This site on a Cro/CI family transcriptional regulator from Pseudomonadota gives a binder little to grip. It is built from helices and adjoining loops rich in alanine, with an isoleucine, a few small polar residues, a lysine and an arginine. The problem is to fit a nanobody against a surface made largely of methyl groups and backbone.

Target sequence: MDALSRAVEIAKGQAALASAIGVKQQHVWNWLSRGRVPAEHCPAIERATAGAVRCEELRPDVAWGVLREQVEPTPEPAKAGA

Starting nanobody: QVQLQESGGGLEQPGGSLRLSCATSGVTETLILMGWYRQAPGKQRELVATFFIIGSTFYADFVEGRFTISRDNAKNTVYLQMNGLRPEDTAVYYCHAGAYSRRRRRFNEYWGQGTQVTVSS

Computed backbone of the complex, before any changes:
Amino acid sequence: MDALSRAVEIAKGQAALASAIGVKQQHVWNWLSRGRVPAEHCPAIERATAGAVRCEELRPDVAWGVLREQVEPTPEPAKAGA
Amino acid sequence: QVQLQESGGGLEQPGGSLRLSCATSGVTETLILMGWYRQAPGKQRELVATFFIIGSTFYADFVEGRFTISRDNAKNTVYLQMNGLRPEDTAVYYCHAGAYSRRRRRFNEYWGQGTQVTVSS
Repeated sequence: MDALSRAVEIAKGQAALASAIGVKQQHVWNWLSRGRVPAEHCPAIERATAGAVRCEELRPDVAWGVLREQVEPTPEPAKAGA
Repeated sequence: QVQLQESGGGLEQPGGSLRLSCATSGVTETLILMGWYRQAPGKQRELVATFFIIGSTFYADFVEGRFTISRDNAKNTVYLQMNGLRPEDTAVYYCHAGAYSRRRRRFNEYWGQGTQVTVSS
């Protein structure tokens, strides 16, 4: 069972998952049919499942490690101009 | 151990209202969702409404805007406000929770004992 199918099972349906991540059920159905989740929707799925389904599982071809580094504390804004 | 306790069921007239409550205790896992299912005699258990902990909600089509799910974070309680009740809403309503154990890397489901809702014809 692929990662998207696990997210659908956790949410208890395609329509329920779609509602949780802010898309239409038809989008989830299409992703299941094609076997591919668009990368831009993977973070919402990870968030909606509280990390039970991760971006790396949904799209292993994407370099999520770069984005994970962005969770470090944001540097303070430059004081020039402020 | 996670425990779900429903209350608020009962007998009502068509067009009436009921408010179901589900209190949770013993949660040590990360909650993902809470919700309500129902089961009428001779029918399969069916999803009524889901409250995702991230704030989104989902309702089955048959709800038709009549029910509202909400959560009181301070009390770890989820509610189902049921308005415009119909005889076909007669069923046992079950509270449901889904949680993820990061340590065990498992999704677990928990169910209440059920509360009877009866809408007289």

All structures and effects here come from comparing computed models, and none is measured. Numbering is sequential along each chain, not an antibody scheme. Each candidate is compared with the parent, meaning the best design so far, and mutations always refer to the nanobody.

## Candidate 1: F58R

Phe58 in CDR2 lies against target Ala15, Ala16 and Ser19. Taken on its own, F58R appears to strongly disfavor predicted binding. No reliable docking emerges, plausibly because a flexible, charged side chain is a poor substitute for a flat ring over alanine methyls.

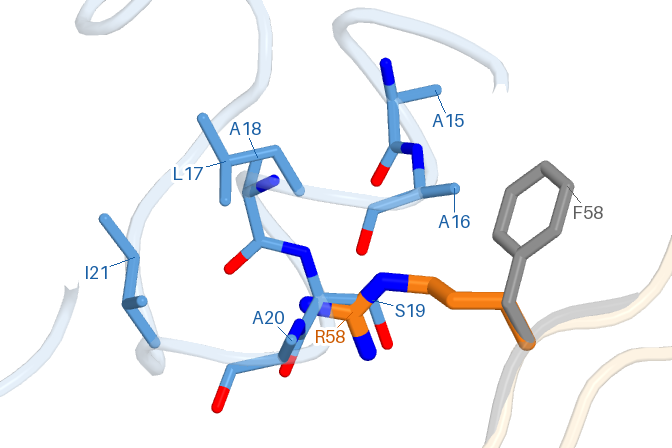
F58R laid onto the parent's pose near target Ala15, Ala16 and Ser19, with the old side chain gray, the new one orange and target residues blue. Only one of the repeated predictions is pictured each time, with dashes for its possible hydrogen bonds; the discussion ignores those that don't recur across predictions.

## Candidate 2: S56L

Ser56 in CDR2 touches target Ala20 and hydrogen-bonds to its backbone. Predicted binding under S56L is severely impaired. The complex has no dependable arrangement. Leucine cannot make the side-chain hydrogen bond and is probably too bulky this close to the helix.

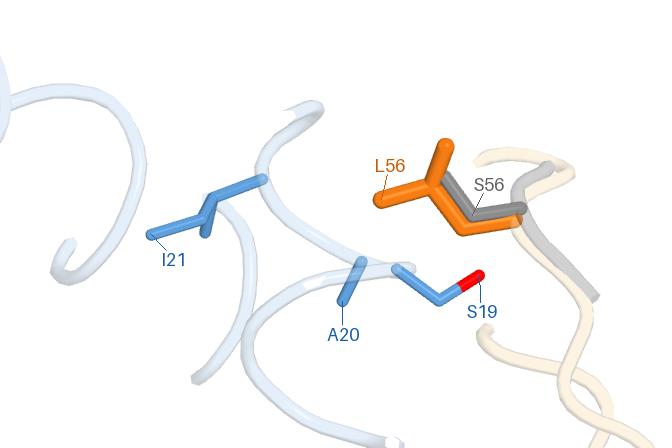
S56L laid onto the parent's pose, beside target Ser19, Ala20 and Ile21.

## Candidate 3: S56D

The same serine, bonded to the backbone of target Ala20, becomes aspartate. S56D is worth a look, because it sharply impairs modelled binding. The placement is again uncertain. A carboxylate is costly to strip of water, and nearby backbone carbonyls would likely repel it.

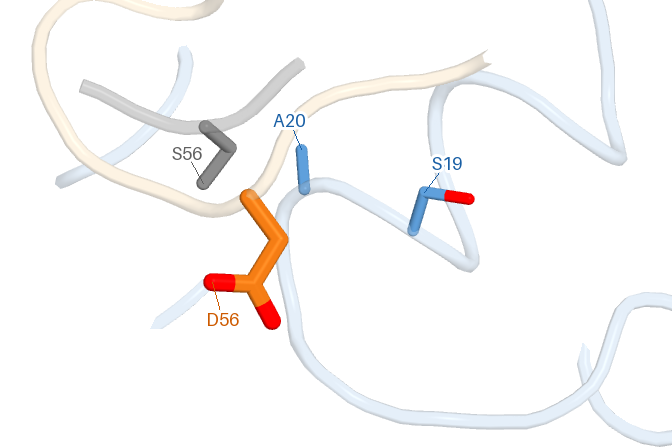
S56D with target Ser19 and Ala20.

## Candidate 4: F58E

This mutation replaces the ring covering target Ala15, Ala16 and Ser19 with an acid. On its own, F58E appears to heavily disfavor binding in the model. No convincing complex forms. With both charges faring badly, the likely issue is putting any charge on this largely nonpolar patch.

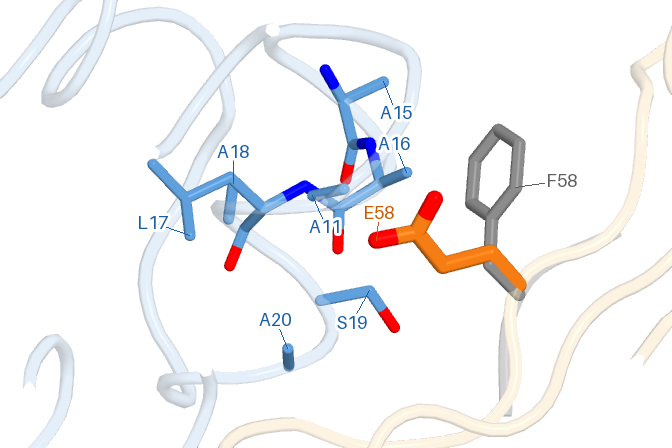
F58E laid onto the parent's pose, near target Ala15, Ala16 and Ser19.

## Candidate 5: I32Y+F58Q

Ile32 in CDR1 contacts target Ile10, Thr49 and Ala50, while Phe58 covers Ala15, Ala16 and Ser19. Predicted binding under I32Y+F58Q is greatly impaired. The nanobody docks differently, with Tyr32 against target Pro43 and Leu67, and Gln58 against Glu40. Changing both hydrophobic contacts may undermine the original fit, but this pair cannot apportion the blame.

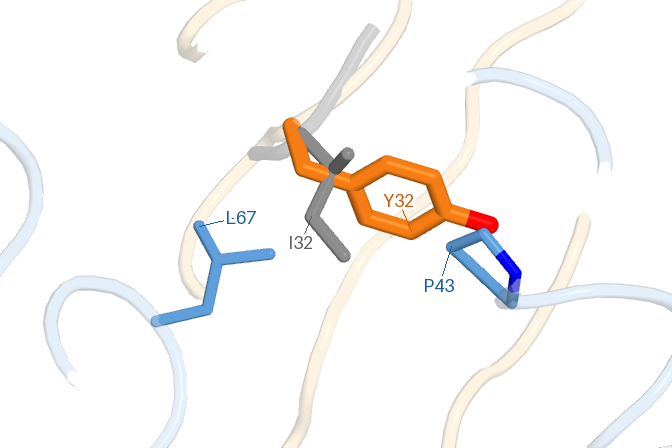
I32Y with target Pro43 and Leu67, the old binder laid onto the new pose.

## Candidate 6: L33F

Leu33 in CDR1 rests on target Ala11. L33F is worth a look, because it impairs predicted binding. Phe33 only grazes target Ile10 and Lys12, and the nanobody's Thr57 loses its backbone hydrogen bond to target Ser19. The larger ring may nudge the binder out of register.

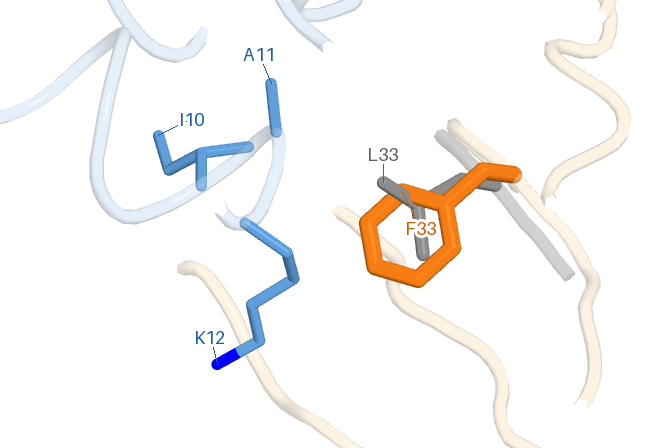
L33F with target Ile10, Ala11 and Lys12.

## Candidate 7: I54V+F107Y

Ile54 in CDR2 touches target Arg47 and Ala48, and Phe107 in CDR3 touches Ile10. Taken together, I54V+F107Y appears to favor predicted binding, and this becomes the parent.

Both new residues keep those partners. The nanobody's Ser56 moves its hydrogen bond from the backbone of target Ala20 to that of Ser19, and Leu33 leaves target Ala11. A small reseating may explain the gain, though neither mutation can be credited separately.

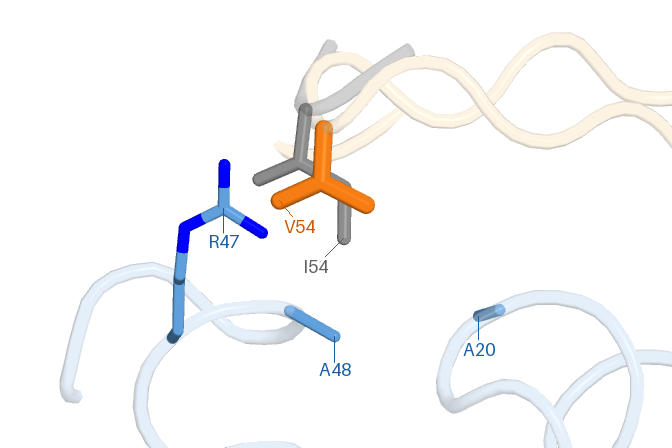
I54V with target Ala20, Arg47 and Ala48.

## Candidate 8: T57G

Thr57 in CDR2 hydrogen-bonds through its backbone to target Ser19. Modelled binding under T57G is badly impaired. No trustworthy pose remains. Glycine still has the backbone atoms for that bond, so its extra flexibility may be loosening the segment that presents them.

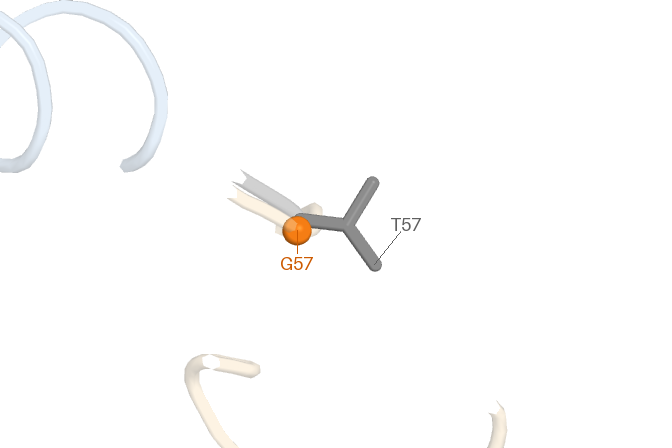
T57G, with no target residue close enough to be drawn.

## Candidate 9: E109W

Glu109 in CDR3 forms a salt bridge with target Lys12. E109W is worth a look, because it drastically impairs predicted binding. The docking becomes unreliable. Tryptophan removes the charge pairing and adds considerable bulk, and either could be responsible.

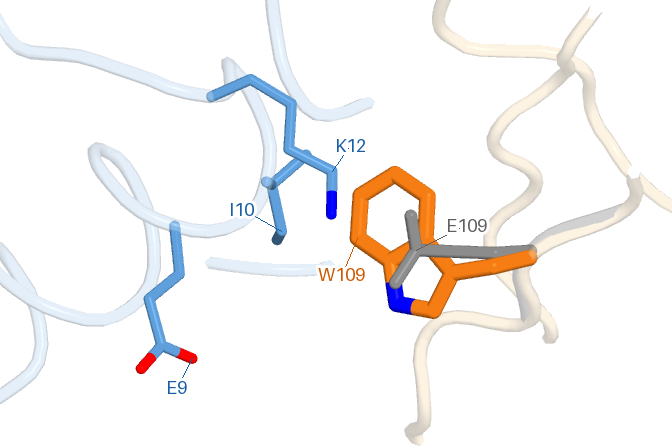
E109W laid onto the parent's pose, near target Glu9, Ile10 and Lys12.

## Candidate 10: V54G+Y100H

Val54 meets target Arg47 and Ala48, and Tyr100 in CDR3 lies over Gly51 and Ala52. As a pair, V54G+Y100H appears to strongly disfavor computed binding. The model cannot place the nanobody with confidence. Glycine removes a nonpolar side chain and histidine offers a smaller, more polar ring, so either or both could weaken the packing.

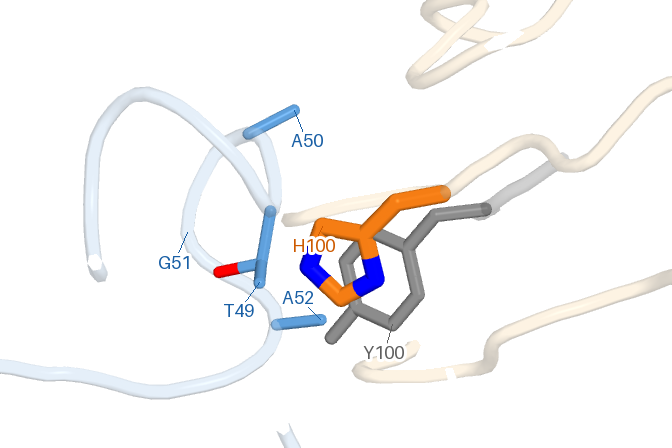
Y100H with target Thr49, Ala50, Gly51 and Ala52.

## Candidate 11: F58Y+E109W

Phe58 sits on target Ala15, Ala16 and Ser19, and Glu109 pairs with Lys12. Predicted binding under F58Y+E109W is severely impaired. There is no credible docking, but E109W already does that alone, so this says little about tyrosine at position 58.

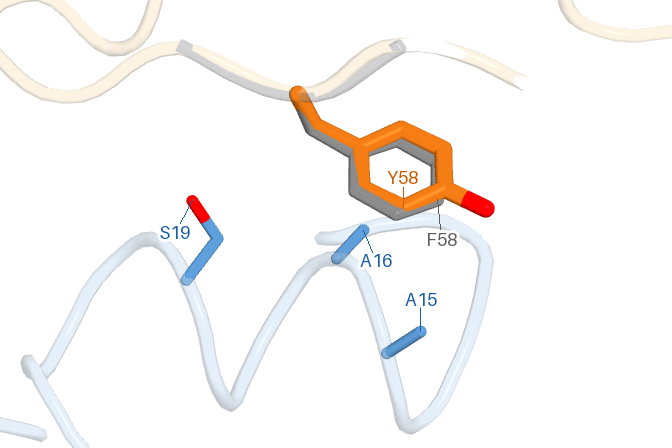
F58Y laid onto the parent's pose, near target Ala15, Ala16 and Ser19.

## Candidate 12: S56A

In the current parent, Ser56 hydrogen-bonds to the backbone of target Ser19. S56A is worth a look, because it improves predicted binding, and it is carried forward.

Ala56 gives up the bond and nestles against target Ala20. The hydroxyl may have gained little from that bond compared with staying in water. Alongside the leucine and aspartate results, this suggests that small size and lack of charge matter most here.

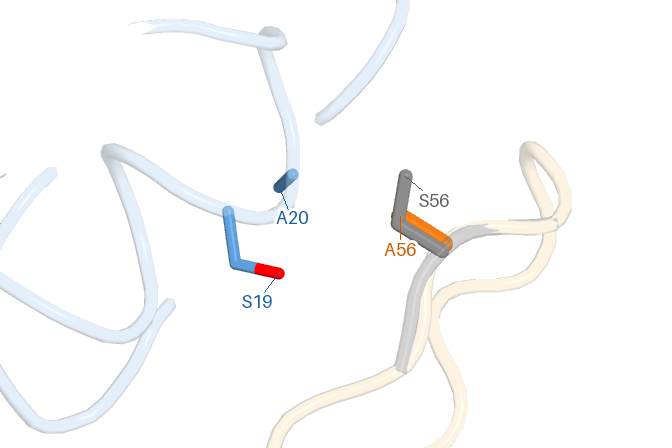
S56A with target Ser19 and Ala20.

## Candidate 13: I32Y

Ile32 still contacts target Ile10, Thr49 and Ala50. Taken on its own, I32Y appears to greatly disfavor predicted binding. Tyr32 reaches the same residues, while the nanobody's Val54 loses target Ala48. Those contacts hardly explain so large a drop, though the ring may be too big to let the surfaces close.

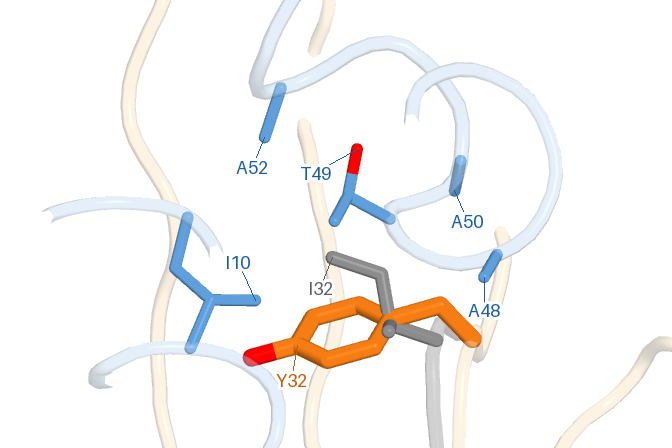
I32Y with target Ile10, Thr49 and Ala50.

## Candidate 14: E29G

Glu29 in CDR1 has no persistent contact with the target. Predicted binding under E29G is essentially preserved, and the parent stays. Gly29 makes no lasting contact either, consistent with a position outside the interface.

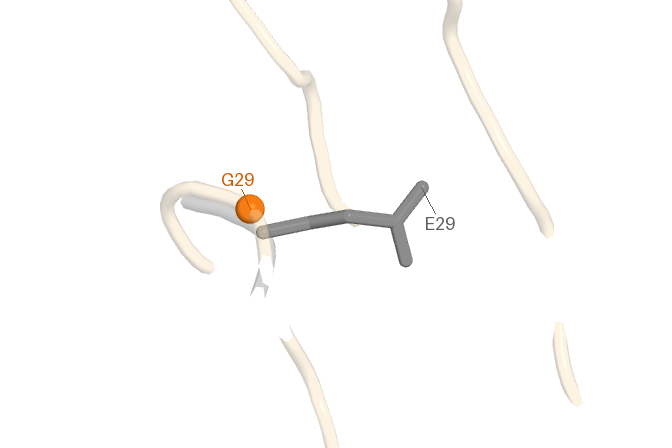
E29G, with no target residue near enough to be drawn.

## Candidate 15: T57N

Thr57 provides the backbone hydrogen bond to target Ser19. T57N is worth a look, because it leaves modelled binding about where it was. It is not carried forward.

Asn57 keeps the bond, although the nanobody's Val54 and Ala56 lose touch with target Ala48 and Ala20, respectively. Given the glycine result, this position probably needs a side chain that steadies the backbone, without requiring threonine specifically.

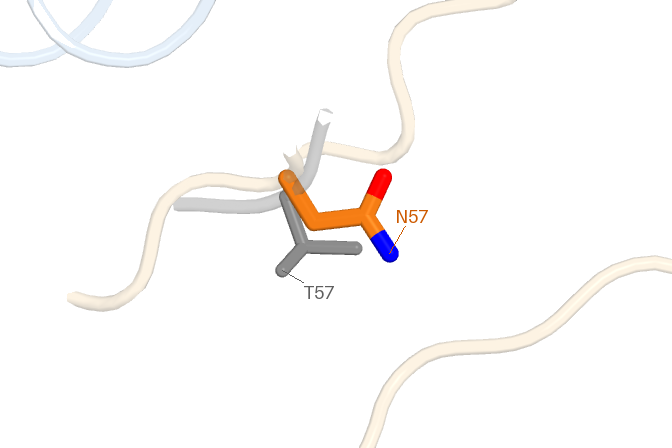
T57N, with no target residue within drawing range.

## Candidate 16: I32A

Ile32, lying against target Ile10, Thr49 and Ala50, is trimmed to a methyl group. On its own, I32A appears to favor predicted binding, and it joins the parent.

Ala32 keeps target Thr49 and Ala50, while Leu33 takes over Ile10. In CDR3, Tyr100 gains target Ala50 and Tyr107 gains Ala52. Less bulk probably lets these neighbors settle closer, which also fits the poor showing of tyrosine here. Val54 loses target Ala48, as it has in both a much worse and a neutral candidate, so that contact seems not to be decisive.

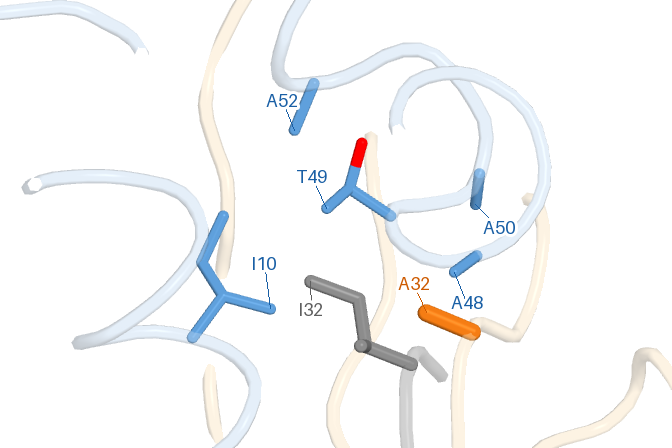
I32A with target Ile10, Thr49, Ala50 and Ala52.

## Candidate 17: F58N

Phe58 continues to span target Ala15, Ala16 and Ser19. Predicted binding under F58N is impaired. Asn58 reaches only Ala16, and the nanobody's Arg102 comes near the like-charged target Arg54. A small neutral amide seems able to keep the complex together, but covers less of the helix than the ring does.

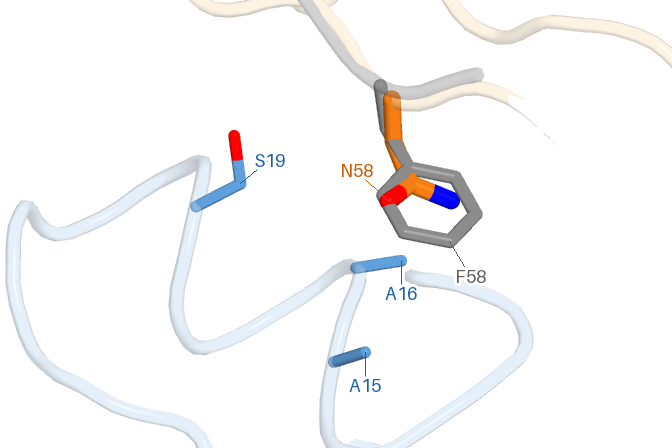
F58N with target Ala15, Ala16 and Ser19.

## Candidate 18: Y100F

Tyr100 now lies across target Ala50, Gly51 and Ala52. Y100F is worth a look, because it hardly moves predicted binding, and the parent keeps its tyrosine. Phe100 touches the same residues, suggesting that the ring does the work and the hydroxyl adds little.

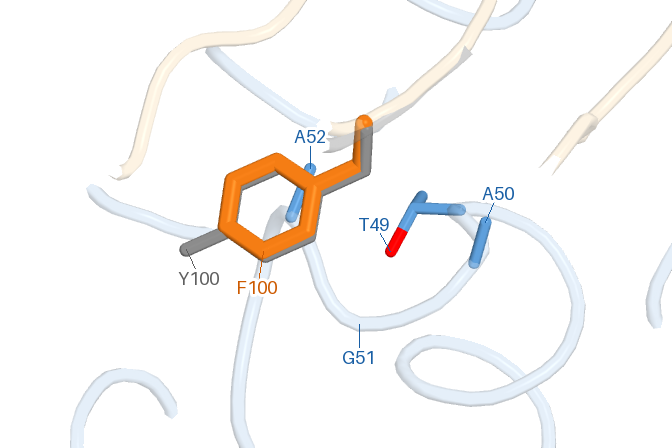
Y100F with target Thr49, Ala50, Gly51 and Ala52.

## What this target wants

The best design overall is candidate 16, carrying I32A+I54V+S56A+F107Y. It is predicted to bind far better than the starting nanobody, with a confidently modelled interface.

Final sequence: QVQLQESGGGLEQPGGSLRLSCATSGVTETLALMGWYRQAPGKQRELVATFFIVGATFYADFVEGRFTISRDNAKNTVYLQMNGLRPEDTAVYYCHAGAYSRRRRRYNEYWGQGTQVTVSS

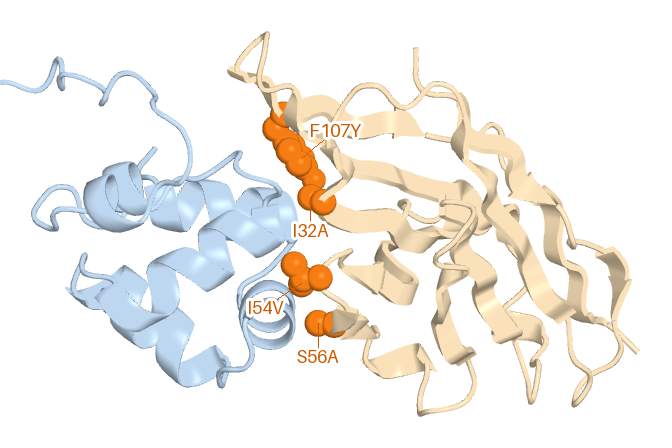
The whole final complex, with the target pale blue, the binder pale orange and side chains that differ from the start as orange spheres.

The predictions favor aromatic rings over the target's alanine-rich patches. The nanobody's Phe58 covers target Ala15, Ala16 and Ser19, and the never-mutated Phe52 covers Ala11, Ala16 and Ala20. Tyrosine or phenylalanine at position 100 suits the target's Ala50–Ala52 loop, and Tyr107 meets Ile10 and Ala52.

Between those rings, the models favor small side chains: Ala32 against target Thr49 and Ala50, and Ala56 against Ala20. Modest aliphatic residues fill out the surface, with Leu33 on target Ile10 and Val54 on Arg47, although Val54 and Tyr107 are supported only as a pair.

The polar links to keep are the salt bridge from Glu109 to target Lys12 and the backbone hydrogen bond from position 57 to target Ser19, where threonine or asparagine serves. The predictions argue against added bulk at binder positions 32, 33 and 56, an acid at 56, either charge or a small amide at 58, glycine at 57 and tryptophan at 109.